# A nanobody on the helices of a HEAT repeat protein

The target, a HEAT repeat domain-containing protein from Micromonospora: MDEAVRGLTSPHVVIRSHATCVLGDRRLGATVAWRVLPLLGQAVERDEDGTVRRLAILSLLSWQKDSRRYATVVRGALNDPAREVRETAAYWLREQDTDPPA

The starting binder, a nanobody: DVQLVESGGGLVQPGGSLRLSCAASGRPIGIYDMGWFRQAPGKAREFVVAISRSGTTYDAVSLEGRFTISRDNAKNTVYLQINSLRPEDTAVYYCASLLGLFEDPSYAELFAQYWGQGTLVTVSS

Modelled complex:
């Protein structure tokens, strides 16, 4: 995990992308969600590359209900300049609307 | 979560053809890039082919275009057409959902999120 967190600031898109995917792995465990989810939210809002922004949304999706509080961040991504980011954001939001209540 | 189930493997003769299927459930595959990998006995798993969300395909250069991937998002299914089969194609073939594809397809396995159980293809000598 610590190496993935360091990878989020790499100058190389492929390294940031891989770091983002590692942080979407639920095998990290729910106890680290408090650290991981803000980093994914930041990637959605701030990463300069649309691939990383899209992957951050998919990684949030992998955290399921734990990521619900990031709906405002993902809704902002509906206006992202990259089509792939907009499409992924729309899918994420539809999943929140169709999930049965807990 | 996405469940992936491969089918269509079996015993074939050299020079033959085979079509593998990968049925997905849990989520629509339209949000994923999709790929096929294989693992021969005693070898590391290797990339075969992938297809992006937009339908762009990427293959391993060493396979000489003999492997063709396609997707049917309405059926939530991915296919692998294997032509001109050789004994060295004997392997367990795995379908995977990919979080992304990059210009160098050798990164594809690093981005694989969900894997099928595999289907065995045996090419008799």

Residues are numbered sequentially along each chain, not by an antibody scheme. All structures and binding outcomes here are computed, and only experiment could confirm them.

The site lies mostly on helices. From the binder's CDR3 loop, Phe102, Tyr107 and Phe111 gather around target Val14, while Leu99 rests against target Cys21 and Leu58. From CDR1, Arg27 meets target Leu61, and Pro28 and Ile31 lie against target Tyr91. Target Arg54 hydrogen-bonds to the backbone of both loops, and Arg53 of CDR2 forms a salt bridge with target Glu84. Each variant is compared with its parent, the best design up to that point.

## The loops around target Val14 and Tyr91

The F102S variant's predicted binding falls below the parent's. Binder Phe102 lies against target Val14, Ser17 and Thr51, and with serine there the complex cannot be modelled reliably. A small hydroxyl side chain probably cannot cover the surface that the ring does.

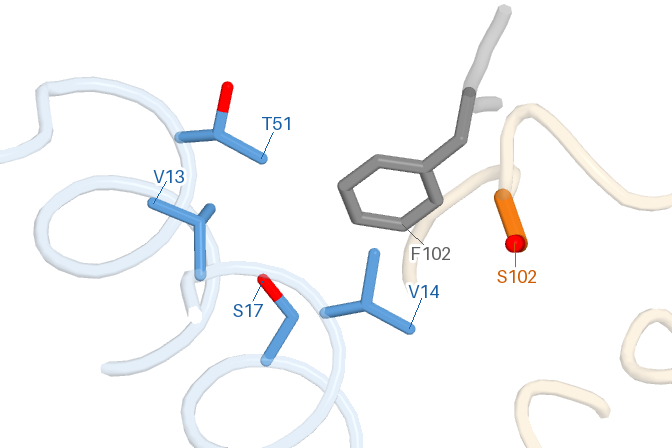
F102S, with the old side chain in gray, the new one in orange, and target Val13, Val14, Ser17 and Thr51 in blue. The close-ups each come from a single predicted structure, whose polar contacts are dashed; some don't hold up in repeat predictions, and the text doesn't count them.

For P28L, the computed verdict is detrimental. Binder Pro28 sits against target Tyr91, whereas the variant has no dependable placement. Leucine is also nonpolar, so the loss may reflect proline's compact shape or its restraint on the CDR1 backbone.

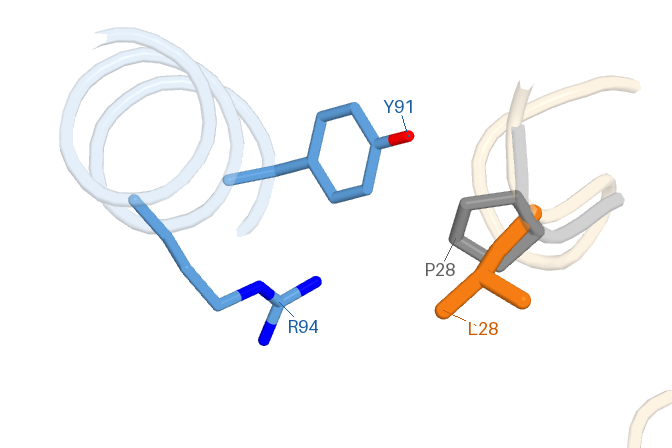
P28L beside target Tyr91 and Arg94.

Carrying D33W, the binder is predicted to bind far worse than the parent. Asp33 of CDR1 has no consistent target contact, and the variant's position is uncertain, so contacts do not explain the result. The bulky indole might disturb the neighbouring loops.

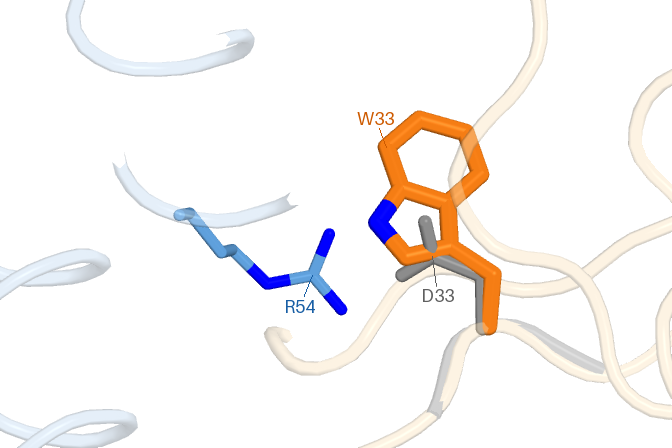
D33W laid onto the parent's pose, near target Arg54.

Swapped into the parent, F102Q+F111Y impairs predicted binding. Both binder phenylalanines touch target Val14 and Ser17, and Phe111 also reaches target His18 and Cys21. The variant yields no trustworthy complex. Added polarity may suit this patch poorly, although the two replacements cannot be judged separately.

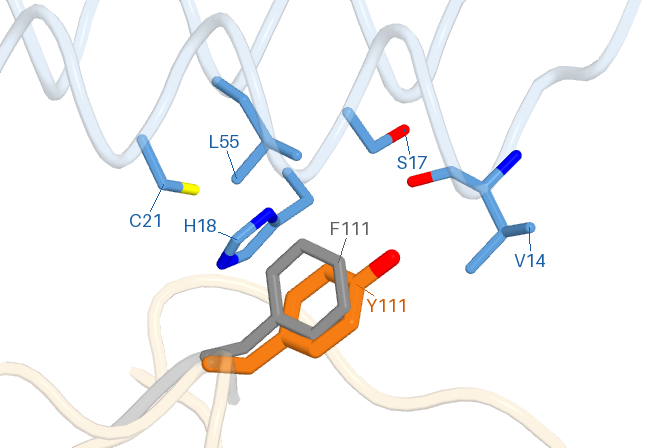
F111Y laid onto the parent's pose, with target Val14, Ser17, His18, Cys21 and Leu55.

## CDR3 beside target Thr51, Arg54 and Leu55

The G100Q variant far outperforms the parent in predicted binding. Binder Gly100 only grazes target Arg54 and Leu55. Glutamine lies against target Thr51 and Leu55 and hydrogen-bonds to Arg54, which plausibly explains the gain: its methylenes offer nonpolar surface, and its amide oxygen can accept a bond from arginine. Elsewhere, binder Leu110 gains contact with target His18, while binder Phe102 leaves Thr51. This variant becomes the parent.

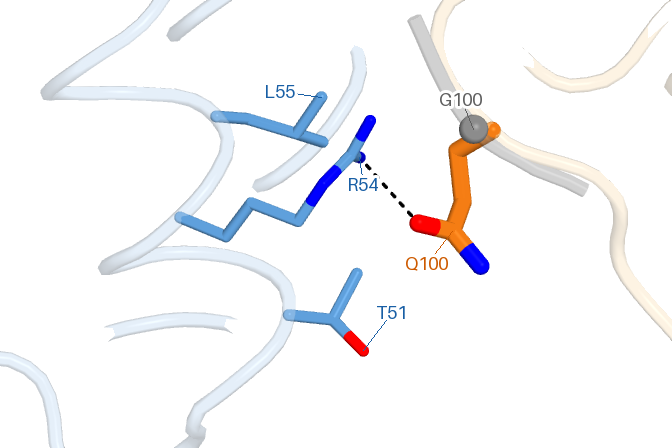
G100Q with target Thr51, Arg54 and Leu55.

The prediction for Q100L is strongly detrimental. Leucine keeps the contacts with target Thr51 and Leu55 but cannot hydrogen-bond to target Arg54. Filling the space appears insufficient, which points to the amide as a major part of glutamine's value.

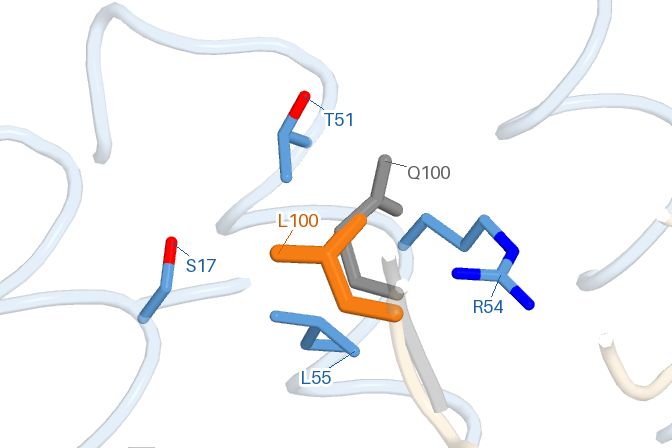
Q100L with target Ser17, Thr51, Arg54 and Leu55.

With Q100A+F102Y, the binder is expected to bind far worse than the parent. Binder Ala100 only brushes target Leu55, giving up target Thr51 and the bond to Arg54. Binder Tyr102 stays against target Val14 and adds a hydrogen bond to target Ser17. Whatever that bond is worth, it does not rescue the pair.

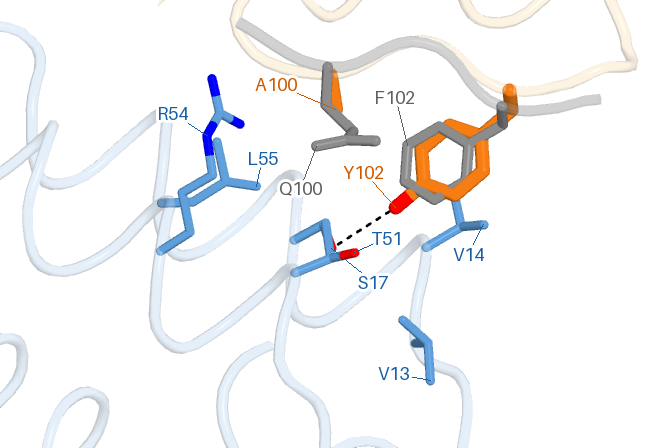
Q100A+F102Y with target Val14, Ser17, Thr51, Arg54 and Leu55.

## Side chains facing target Leu61, Cys21 and Glu84

Introduced into the parent, R27K leaves predicted binding about the same. Binder Arg27 rests on target Leu61, while lysine makes only a glancing contact with target Tyr91. Binder Phe102 also regains target Thr51. Either long, positive side chain seems acceptable in this setting, and the parent keeps arginine.

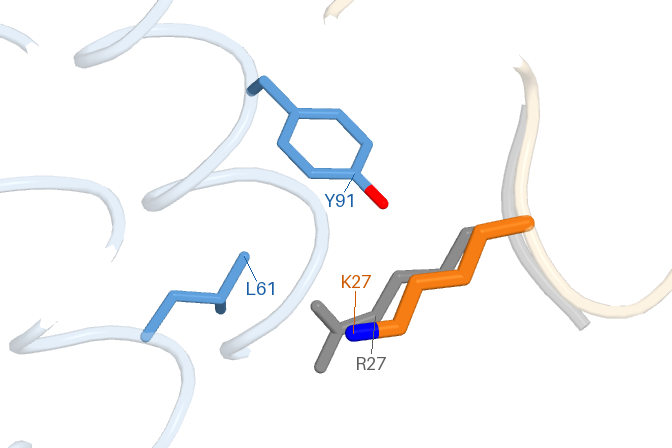
R27K near target Leu61 and Tyr91.

The L98I+L99R variant's modelled binding surpasses the parent's. Binder position 98 has no lasting target contact with either residue. At 99, arginine preserves leucine's contact with target Cys21 and the backbone hydrogen bond to target Arg54, and adds a hydrogen bond to the Cys21 backbone. That bond is a plausible contributor, but an effect of Ile98 on loop shape cannot be excluded. Both replacements pass into the new parent.

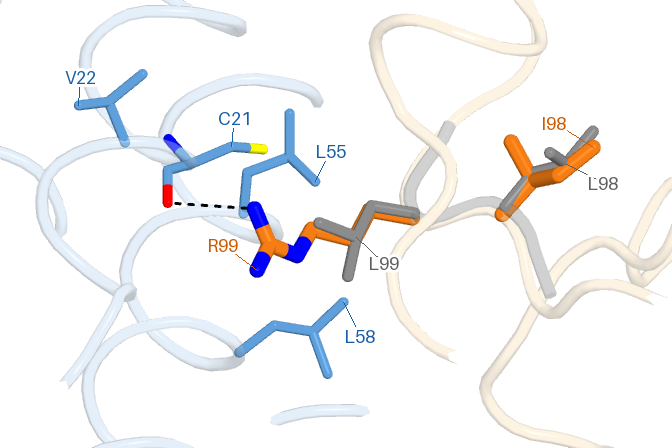
L98I+L99R with target Cys21, Val22, Leu55 and Leu58.

R53Y is computed to be detrimental. Binder Arg53 lies against target Arg54, despite their like charges, and pairs with target Glu84. Tyrosine touches both and hydrogen-bonds to target Glu87, but the salt bridge is gone, and binder Pro28 loses target Tyr91. These losses apparently outweigh any relief from repulsion.

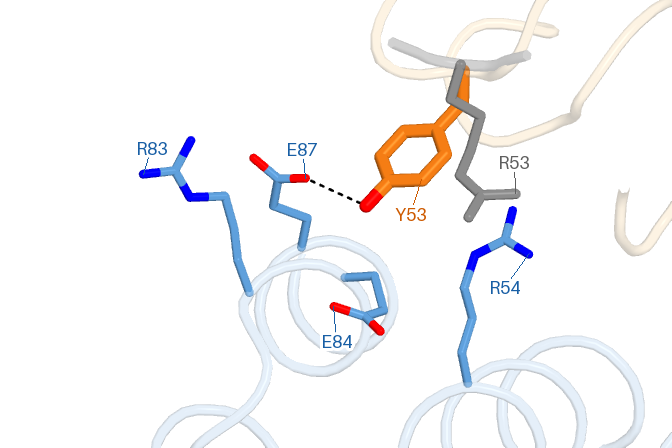
R53Y among target Arg54, Arg83, Glu84 and Glu87.

## The surface from target Val14 to Arg54

Carrying R99S+Y107R, the binder is predicted to bind much more weakly than the parent. Binder Arg99 engages target Cys21 and binder Tyr107 covers target Val14, but the variant cannot be placed with confidence. Serine may be too short, and arginine's charge may be unwelcome beside valine. Either could account for the loss.

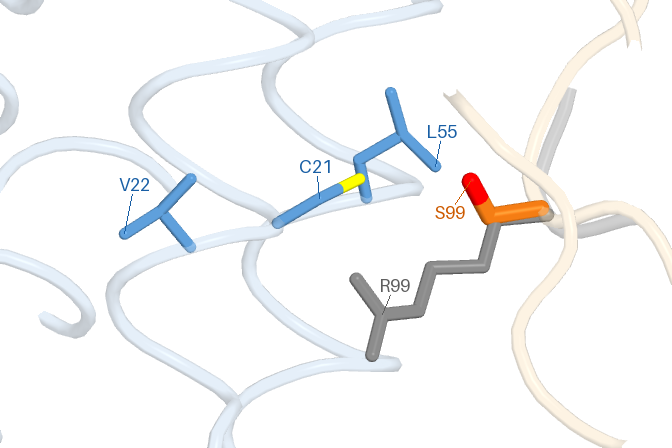
R99S laid onto the parent's pose, with target Cys21, Val22 and Leu55.

Placed in the parent, Y32G+F102L sharply impairs modelled binding. The local contacts look much the same: binder position 32 still skims target Arg54, and binder Leu102 still meets target Val14. However, binder Arg27 loses target Leu61 and binder Phe111 loses Val14. This suggests that one or both of the removed rings help position their neighbours.

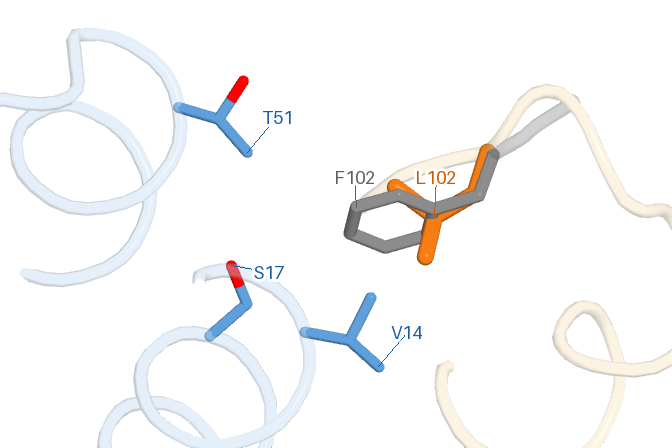
F102L with target Val14, Ser17 and Thr51.

The Q100G variant falls far short of the parent in predicted binding. Returning to glycine removes the packing against target Thr51 and Leu55 and the hydrogen bond to target Arg54, leaving only faint contact. The reversal indicates that binder Gln100 remains important with Ile98 and Arg99 beside it.

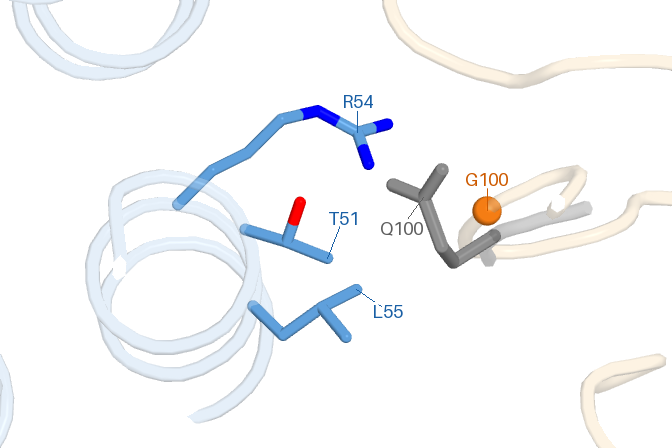
Q100G with target Thr51, Arg54 and Leu55.

For F102P+Y107L, the computed verdict is strongly detrimental. Both binder rings lie against target Val14, and neither new residue keeps a stable hold on the target. Binder Leu110 also loses target His18, and binder Phe111 loses Val14. Since both replacements are nonpolar, hydrophobicity alone seems inadequate here, and proline may also distort the loop.

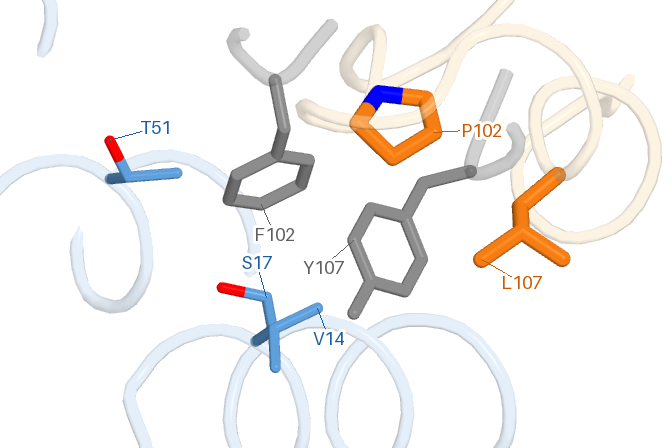
F102P+Y107L with target Val14, Ser17 and Thr51.

## The loops around target Arg54, Leu58 and Tyr91

Bearing I31E, the binder is expected to bind far worse than the parent. Binder Ile31 sets its side chain against target Tyr91 while its backbone hydrogen-bonds to target Arg54. No reliable arrangement emerges with glutamate, perhaps because a carboxylate is costly to take out of water and press against an aromatic ring.

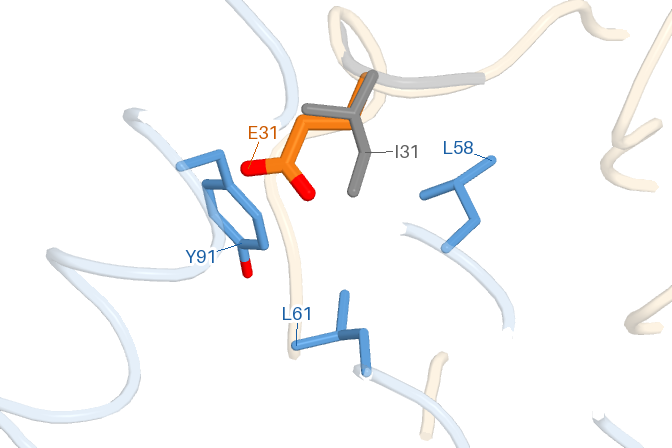
I31E laid onto the parent's pose, with target Leu58, Leu61 and Tyr91.

Swapped into the parent, I31F+R99Q weakens predicted binding. Binder Phe31 retains target Tyr91, and both positions keep their backbone bonds to target Arg54. Binder Gln99 still touches target Cys21 but lacks arginine's hydrogen bond to its backbone. The cost could come from that change, from the fit of the larger ring at 31, or from both.

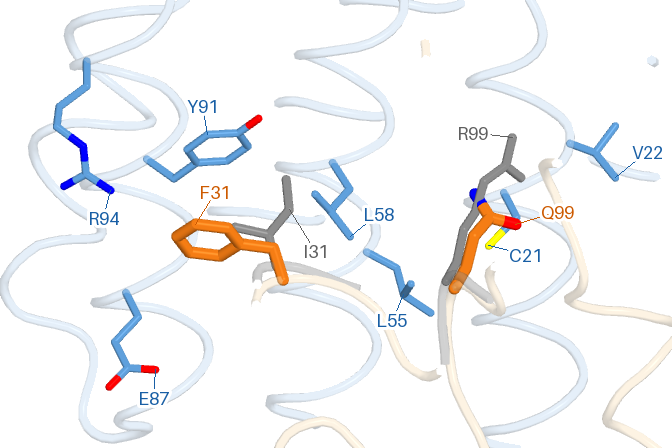
I31F+R99Q with target Cys21, Leu55, Leu58 and Tyr91.

The R53Q+R99F variant greatly underperforms the parent in computed binding. Binder Gln53 hydrogen-bonds to target Arg54 but gives up the salt bridge with target Glu84. Binder Phe99 spreads over target Cys21, Leu55 and Leu58, keeping the backbone bond to Arg54 and losing the bond to Cys21. The wider nonpolar contact apparently cannot offset the polar losses, though neither replacement is tested alone.

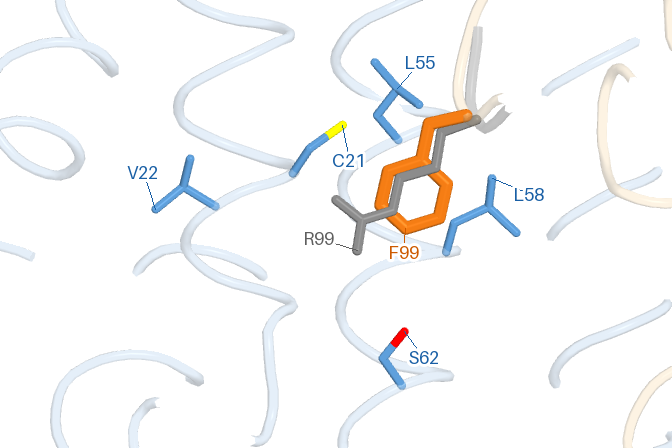
R99F with target Cys21, Val22, Leu55, Leu58 and Ser62.

I31G is predicted to be strongly detrimental. Glycine removes the binder side chain that meets target Tyr91, and the binding geometry becomes uncertain. Its backbone could in principle still bond to target Arg54, so isoleucine probably matters for its packing, for steadying the loop, or for both.

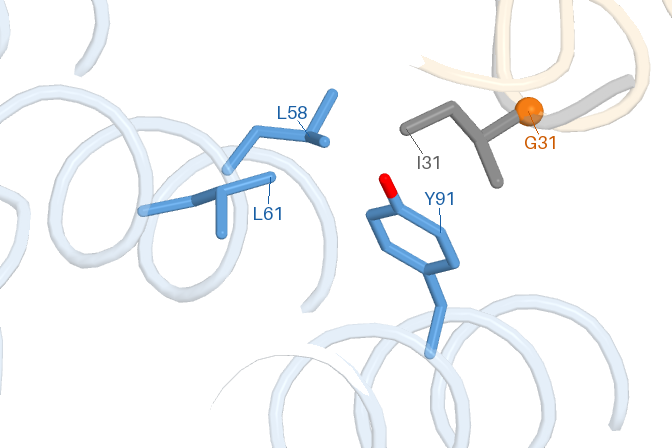
I31G laid onto the parent's pose, with target Leu58, Leu61 and Tyr91.

Carrying Y32W, the binder is predicted to bind better than the parent. Binder Tyr32 scarcely reaches target Arg54, whereas tryptophan settles against target Leu58. Binder Arg99 also gains Leu58 while losing its bond to the target Cys21 backbone, and binder Arg27 gains a salt bridge with target Asp99. The larger ring probably improves the nonpolar fit around Leu58, and the bond to Cys21 appears dispensable in this setting. The replacement is kept.

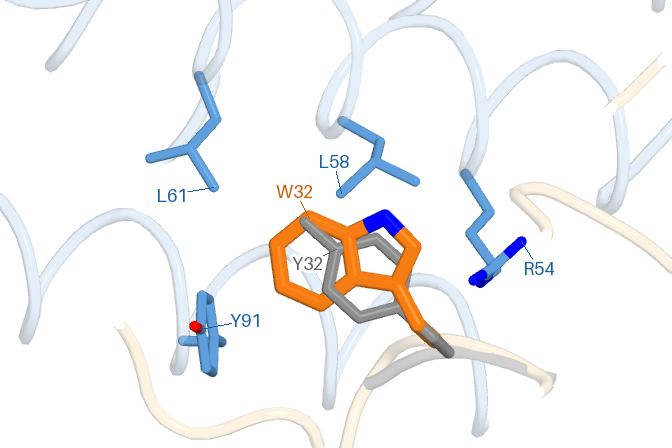
Y32W with target Arg54, Leu58, Leu61 and Tyr91.

## The whole interface

The best design carries Y32W+L98I+L99R+G100Q: DVQLVESGGGLVQPGGSLRLSCAASGRPIGIWDMGWFRQAPGKAREFVVAISRSGTTYDAVSLEGRFTISRDNAKNTVYLQINSLRPEDTAVYYCASIRQLFEDPSYAELFAQYWGQGTLVTVSS

It is predicted to bind far better than the starting nanobody, and its interface is modelled with confidence.

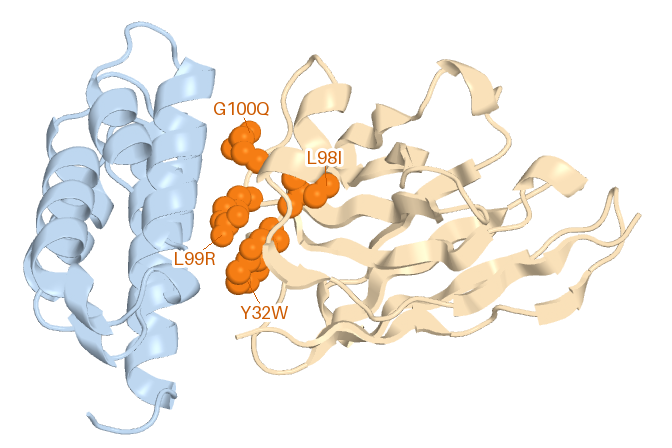
The final complex, with the target in pale blue, the binder in pale orange, and side chains that differ from the start as orange spheres.

The predictions favor a binder that surrounds target Arg54 with hydrogen-bond partners and covers the nonpolar surface nearby. The backbones of binder residues 31 and 99 serve as such partners, as does the side chain of Gln100. Glutamine at 100 is the clearest preference, since it combines that bond with packing against target Thr51 and Leu55. Glycine and leucine both fare far worse.

In CDR1, the predictions favor Pro28 and Ile31 against target Tyr91 and the broad ring of Trp32 against target Leu58. Binder position 27 tolerates lysine where tested, although arginine ends up in salt bridges with target Glu95 and Asp99. In CDR2, they favor a positive Arg53 opposite target Glu84. In CDR3, they favor Ile98 and Arg99 as a pair, with the arginine lying along target Cys21 and Leu58, and the aromatic cluster of Phe102, Tyr107 and Phe111 around target Val14. Support for the last two rings comes only from combined replacements.

The changes to avoid in the binder are shrinking those rings, removing the amide at 100, giving up the salt bridge at 53, and placing leucine at 28 or glutamate or glycine at 31. Tryptophan at 33 is also strongly disfavored, even though the aspartate it replaces makes no consistent contact with the target.